User: How does this minibinder sit on its target, a DUF2846 domain-containing protein from Pseudomonadota?

Target: MESLEKSNDAKQFSPPSDGSAGLYIYRDSFVGKALKKDIWIDGKCIGESAADVFFYEEVEGGKEHKISTESEFSPNDLMLKVEAGKNYFIEQFIKLGVFVGGAGVELVEEKEGKAAVSKLDLAKKGTCSE

Starting design: SMSMAEILKIILRILSRLTDILREAYRKSSSPREKEVYRRLMERVESTVISLRRLLFAAMRREAQQ

Predicted starting complex, target first:
């Protein structure tokens, strides 16, 4: 986990750096709380999610980005075109599946996303599972 | 006829879809009472999924030995 200070700073939802868009990617806590599922942006590993955490990543504004997570059967990619200067909120949710389960990702409205992220903790970015 | 493993896989796919439906119902509801019902139902389904996965893996092991 990142420091409480860094987590609180991220929860200010300040505009991202010039030319960038901010991506808040967070995990819901309903099912699969013991499961950790990887998150990628444009093929780059962001980290392995856990219950009650979020990641923050800045990406180039004015273009389309792909947010991906682990799936058991079908791809769970989200294609999102972003504007520079805006923050976007993406929920990762667990799909129980048949064998080991997977996850999905979906865009969430700003008001809903801010409310959700404010209750969570900023995770350290890291390595993804194999 | 279908094996036990095949039947369990079908049941697990149905239960997985059920939790997806319950999640959507939860997100769309403005009623705290309804949200609590959907949350509790998802917990019950998850418990069943965990149990059925154990049965599935046992059935697959037995069938692989035949």
């Amino acid at each position: 986990m990142e420091s409480l200070e860094k987590s609180n700073d991220a929860k200010q939802f300040s505009p991202p750096s010039d030319g960038s868009a901010g991506l808040y990617i967070y995990r819901d806590s309903f099912v699969g709380k013991a499961l950790k599922k990887d998150i990628w942006i444009d093929g780059k590993c962001i980290g392995e999610s856990a219950a009650d955490v979020f990641f923050y990543e800045e990406v180039e504004g004015g273009k389309e980005h792909k947010i991906s997570t682990e799936s058991e059967f079908s791809p769970n990619d989200l294609m999102l075109k972003v504007e520079a200067g805006k923050n976007y909120f993406i929920e990762q949710f667990i799909k129980l599946g048949v064998f080991v389960g997977g996850a999905g990702v979906e865009l969430v409205e700003e008001k809903e996303g801010k409310a959700a992220v404010s209750k969570l903790d900023l995770a350290k970015k890291g390595t993804c599972s194999e | 006829s279908m094996s036990m493993a095949e039947i369990l896989k079908i049941i697990l796919r149905i239960l997985s879809r059920l939790t997806d439906i319950l999640r959507e119902a939860y997100r769309k509801s403005s009623s705290p009472r309804e949200k609590e019902v959907y949350r509790r139902l998802m917990e019950r389904v998850e418990s069943t999924v965990i149990s059925l996965r154990r049965l599935l893996f046992a059935a697959m092991r037995r069938e692989a030995q035949q």

Model: The complexes are computed models, so structures and binding outcomes alike are predictions, not measurements. Two binder helices meet a hydrophobic target loop running from Leu96 to Val100. The binder's Ser16 and Arg53 hydrogen-bond to its backbone, while Leu56, Phe57 and Met60 gather around target Phe99. Binder Glu46 bonds to the backbone of Gly32 in another target loop. Binder Arg23 and Arg27 face an acidic patch made of target Glu91, Glu106 and Glu112. Each trial starts from the baseline, the best design so far.

User: What happens with Leu12Val, Arg13Lys, Asp20Ile and Val49Ala?

Model: The modelled interface deteriorates. In the baseline, binder Leu12 and Arg13 rest against target Val98, and binder Val49 against target Leu96. Smaller side chains may cover that loop less well, but the variant's placement is too uncertain to tell.

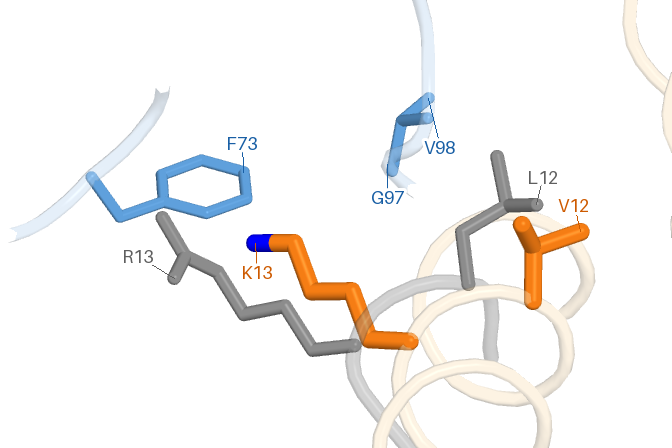
Leu12Val and Arg13Lys near target Gly97 and Val98, with old side chains gray, new ones orange and target residues blue. Dashes in these pictures mark polar contacts in a single prediction; the text goes by what most predictions agree on, which may be fewer bonds.

User: What about Arg23Glu with Leu56Tyr?

Model: This pair also makes the modelled interface deteriorate. Binder residue 23 loses its salt bridges to target Glu91 and Glu106 and lies against target Phe30 instead, plausibly repelled by the acidic patch. Binder Ser16 also loses its backbone hydrogen bond, while Tyr56 keeps the contact with target Phe99.

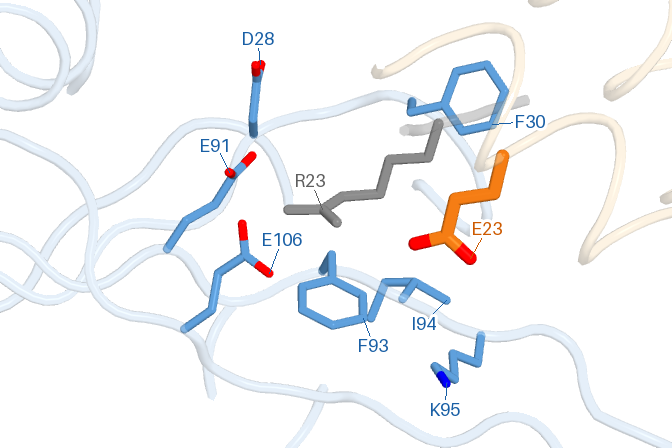
Arg23Glu with target Phe30, Glu91, Phe93 and Glu106.

User: And Leu12Pro with Arg53Met?

Model: The modelled interface deteriorates sharply, leaving no reliable pose. Methionine cannot reproduce the hydrogen bonds from binder Arg53 to the backbone of target Leu96, Val98 and Phe99, and proline may distort the binder's first helix.

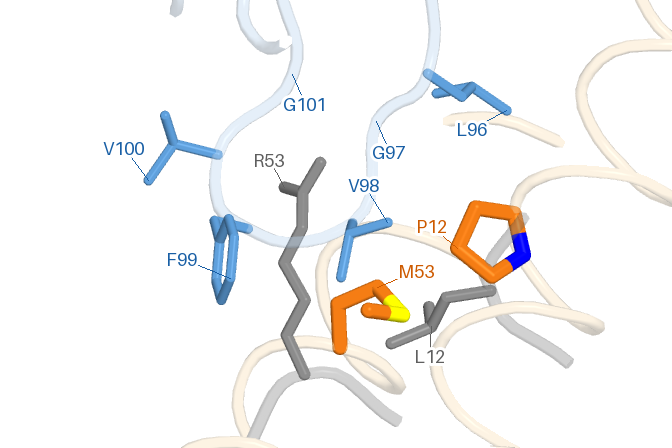
Arg53Met and Leu12Pro beside the target loop from Leu96 to Gly101.

User: How do Leu12Ile, Arg23Phe, Glu24Trp and Glu46Ala fare?

Model: There is a large deterioration in the modelled interface, and the new contacts are uncertain. Replacing binder Glu24 removes a like charge near target Glu106. Any relief is probably outweighed by removing the binder's Arg23 salt bridges and Glu46 hydrogen bond.

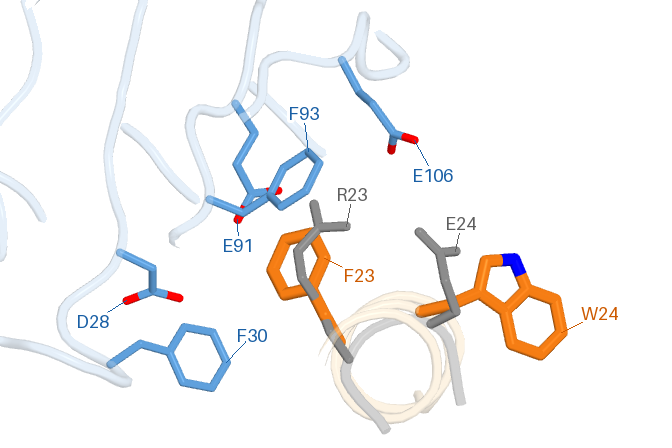
Arg23Phe and Glu24Trp near target Glu91, Phe93 and Glu106.

User: What do Arg27Thr and Glu46Val do?

Model: The modelled interface deteriorates greatly, with no dependable placement. Threonine lacks the charge that ties binder Arg27 to the acidic patch, and valine's side chain cannot hydrogen-bond to target Gly32. Either loss could matter.

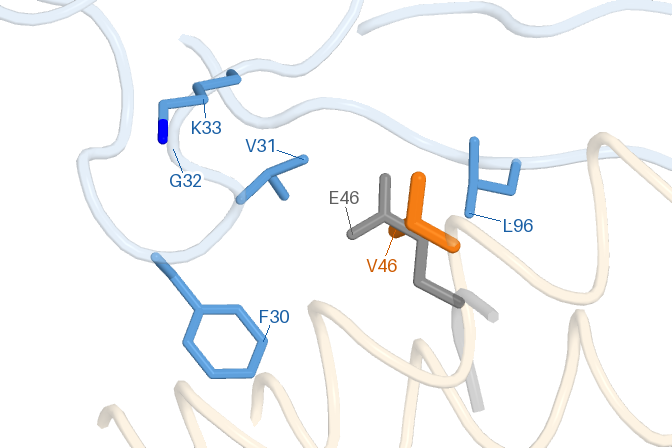
Glu46Val beside target Val31, Gly32 and Leu96.

User: Suppose the mutations are Leu12Phe and Phe57Arg?

Model: Again the modelled interface deteriorates markedly. Binder Leu12 originally touches target Val98, and binder Phe57 touches target Phe99. Extra bulk at one hydrophobic contact and charge at the other may fit poorly, though no trustworthy pose confirms this.

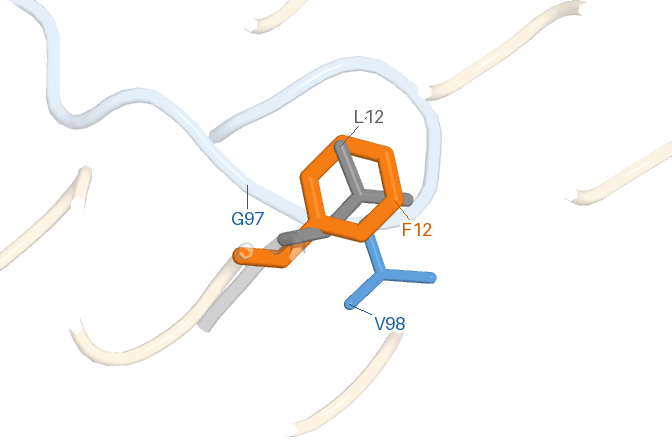
Leu12Phe next to target Gly97 and Val98.

User: What comes of Leu12Tyr, Arg13Asp, Arg27Glu and Glu46Ala?

Model: A severe deterioration of the modelled interface follows, and the binder's position is unresolved. Its residue 27 now carries the same charge as its former partners, which suggests repulsion. The mutations also remove the side chain bonding to target Gly32 and alter those against target Val98.

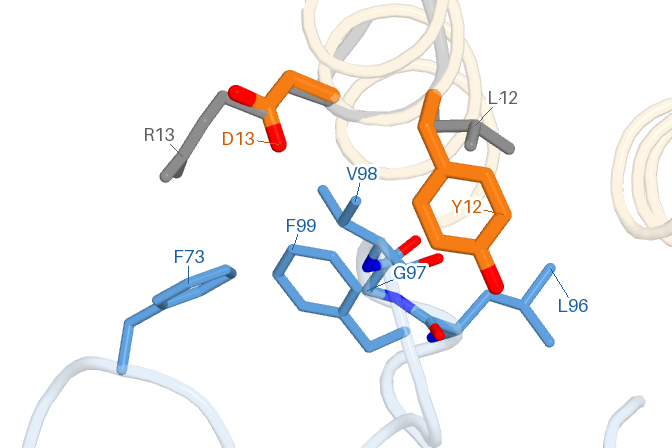
Leu12Tyr and Arg13Asp near target Val98 and Phe99, with the variant laid onto the baseline's pose.

User: How about Asp20Glu with Arg27Lys?

Model: The modelled interface improves, and both mutations enter the baseline. Binder Asp20 only grazes target Lys95, whereas the longer Glu20 lies against it. Binder Lys27 preserves the salt bridges to target Glu91, Glu106 and Glu112, and binder Arg23 gains contact with target Phe30. Added packing with the charge pairing intact may explain the gain, though neither mutation is tested alone.

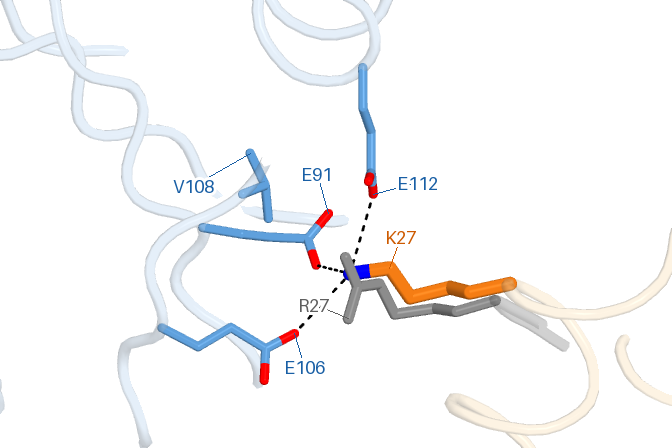
Arg27Lys among target Glu91, Glu106 and Glu112.

User: From there, what do Leu12Ile and Lys27Arg give?

Model: The modelled interface deteriorates, so the baseline keeps Leu12 and Lys27. Binder Ile12 still touches target Val98, and binder Arg27 makes the same salt bridges, so these contacts explain little. Elsewhere, binder Lys9 and Phe57 lose target Phe99, and binder Ser16 stops packing against target Gly97. That may outweigh a new hydrogen bond from binder Arg53 to the same glycine.

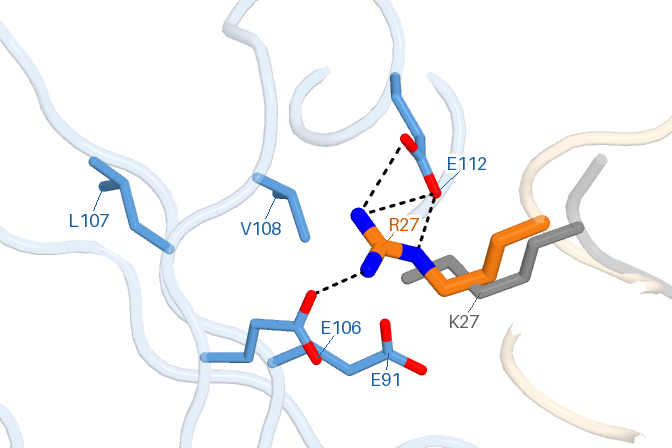
Lys27Arg facing target Glu91, Glu106 and Glu112.

User: And a trial of Glu20Asp, Arg53Glu, Phe57Asn and Met60Ala?

Model: The modelled interface deteriorates heavily, with no credible pose. Unlike binder Arg53, glutamate cannot donate hydrogen bonds to backbone carbonyls. Swapping binder Phe57 and Met60 for smaller residues probably also strips hydrophobic cover from target Phe99.

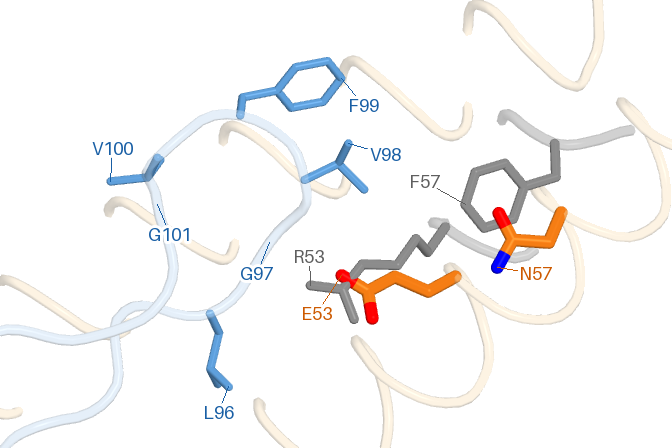
Arg53Glu and Phe57Asn along target Leu96 to Gly101.

User: What is the effect of Arg39Lys and Glu43Ile?

Model: Together they improve the modelled interface and are carried forward. Neither original residue touches the target consistently. Now binder Lys39 rests on target Phe30, and binder Ile43 brushes target Phe30 and Val31, so their hydrocarbon portions may help cover this loop. Binder Arg53 adds a backbone bond to target Gly97, although binder Arg23 gives up target Phe30 and a salt bridge to target Asp28.

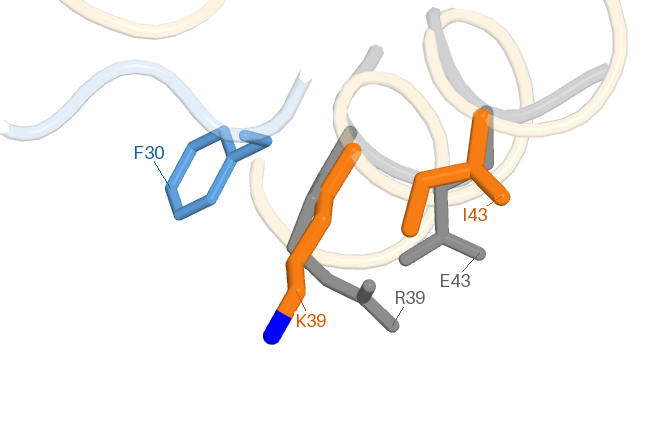
Arg39Lys and Glu43Ile beside target Phe30.

User: What if Arg53Met comes with Phe57Trp?

Model: The modelled interface deteriorates steeply, and the variant cannot be placed reliably. Baseline Arg53 bonds to the target backbone from Leu96 through Phe99, so a hydrophobic-looking loop seems to need a polar partner here. Tryptophan might also crowd target Phe99.

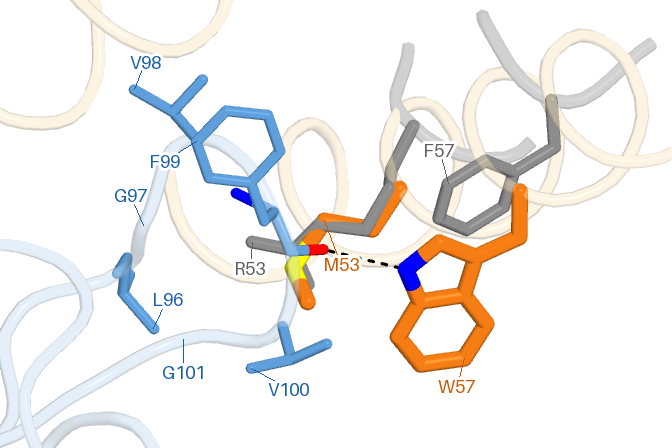
Arg53Met and Phe57Trp near target Val98, Phe99 and Val100.

User: How do Glu20Arg, Lys27Glu, Arg53Met and Leu56Met turn out?

Model: They cause a large deterioration of the modelled interface. No clear pose emerges, but the charge reversals would set binder Arg20 against target Lys95 and binder Glu27 against the acidic patch, on top of losing the binder's Arg53 hydrogen bonds.

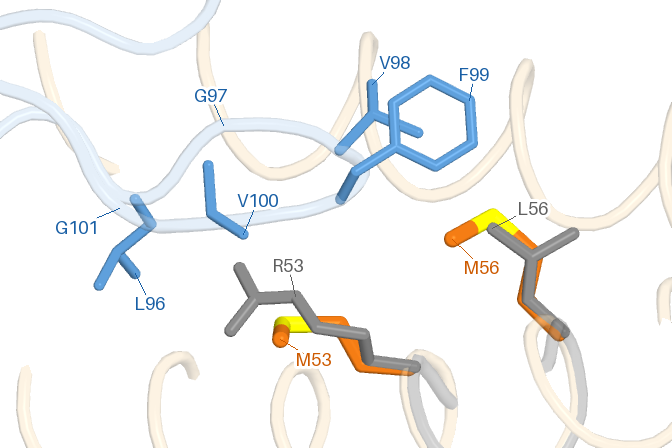
Arg53Met and Leu56Met by target Leu96 to Gly101, with the variant superimposed on the baseline's pose.

User: And Arg13Lys, Glu46Gln, Arg53Met and Leu56Phe?

Model: Here too the modelled interface deteriorates badly, leaving the new contacts unknown. Binder Glu46 and Arg53 hold the backbones of different target loops, and changing both may loosen the two together.

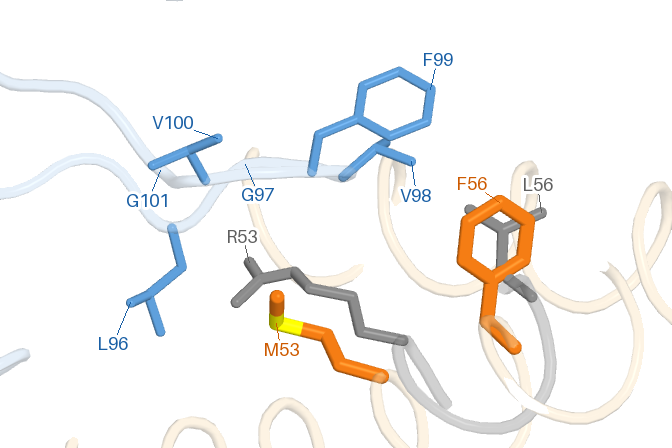
Arg53Met and Leu56Phe with target Val98, Phe99 and Val100.

User: What follows from Arg13Ala, Ile14Arg, Thr19His and Glu20Asp?

Model: The modelled interface improves, making this the baseline. Binder His19 keeps threonine's contact with target Leu96 and also reaches target Val31, spanning both loops. Binder Asp20 forms a salt bridge with target Lys95, where glutamate simply packed. Binder Ala13 only skims target Val98, binder Arg14 makes no lasting contact, and binder Glu24 again nears the like charge of target Glu106. The histidine contact and salt bridge are plausible contributors, but neither is isolated.

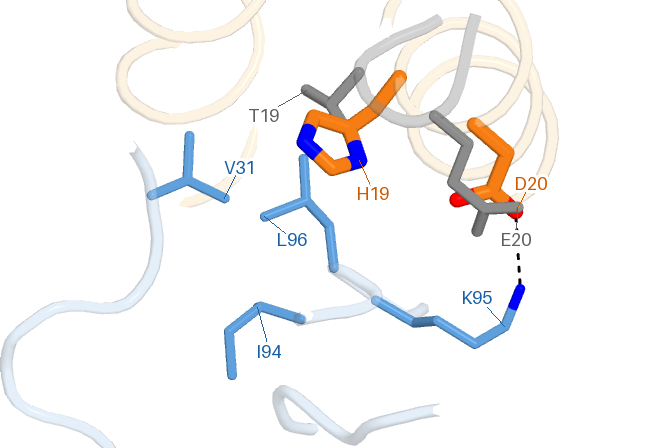
Thr19His and Glu20Asp near target Val31, Lys95 and Leu96.

User: What about Ala13His, Ile43Gln, Glu46Ile and Arg53His?

Model: The modelled interface deteriorates strongly, with no convincing placement. Isoleucine cannot make binder Glu46's bond to target Gly32, and histidine is probably too short to match binder Arg53's reach along the target backbone.

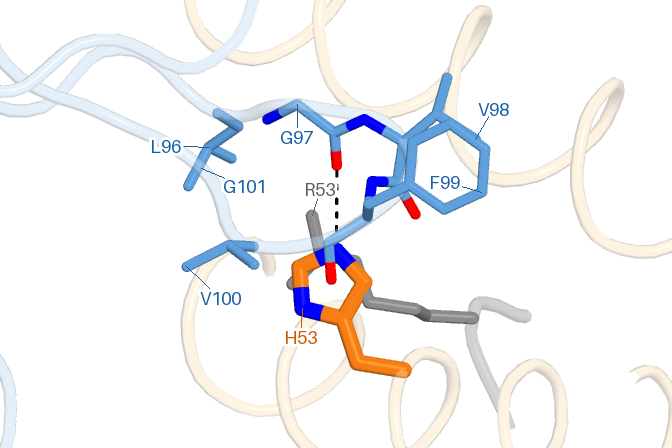
Arg53His beside target Leu96 to Gly101.

User: How do Leu12Phe, Ser16Asn, Asp20Tyr and Arg23Tyr compare with the baseline?

Model: The deterioration in the modelled interface is large, and the pose is uncertain. Tyrosines cannot replace the salt bridges of binder Asp20 and Arg23, while asparagine may not fit where binder Ser16 bonds to target Gly97.

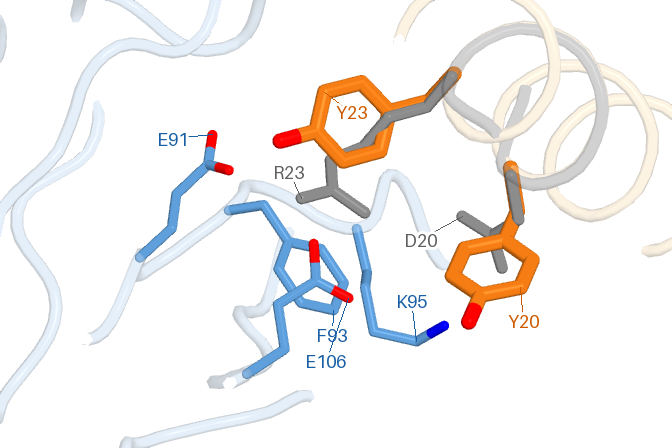
Arg23Tyr and Asp20Tyr near target Glu91, Lys95 and Glu106, with the variant overlaid on the baseline's pose.

User: Which design is best overall?

Model: It is this one: SMSMAEILKIILARLSRLHDILREAYKKSSSPREKEVYKRLMIRVESTVISLRRLLFAAMRREAQQ

It carries Arg13Ala, Ile14Arg, Thr19His, Arg27Lys, Arg39Lys and Glu43Ile, with position 20 back at aspartate. Its modelled interface is greatly improved over the start and is predicted with confidence.

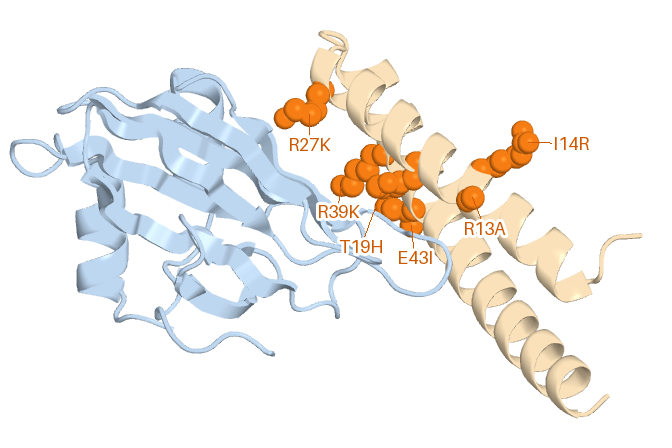
The final complex, with the target pale blue, the binder pale orange and side chains that differ from the start as orange spheres.

User: So what does this target want from a binder?

Model: The predictions favor hydrogen bonds to the target's loop backbones, surrounded by hydrophobic packing. On the binder, that means arginine at 53, glutamate at 46 and serine at 16 for the bonds. Binder Leu12 covers target Val98, binder Val49 covers target Leu96, and binder Leu56, Phe57 and Met60 surround target Phe99. The favored design also places its Tyr26, Lys39 and Met42 against target Phe30, with its His19 spanning the loops.

They also favor complementary charges: positive side chains at binder 23 and 27 for the acidic patch, and an acidic one at 20 for target Lys95.

They disfavor acids facing that patch and less hydrophobic cover around target Phe99. Every trial replacing binder Arg53 or Glu46 fares far worse, and every one replacing binder Leu12 or Arg23 also loses ground. Those mutations always come with others, so each position's importance is an inference, but the predictions favor keeping them all.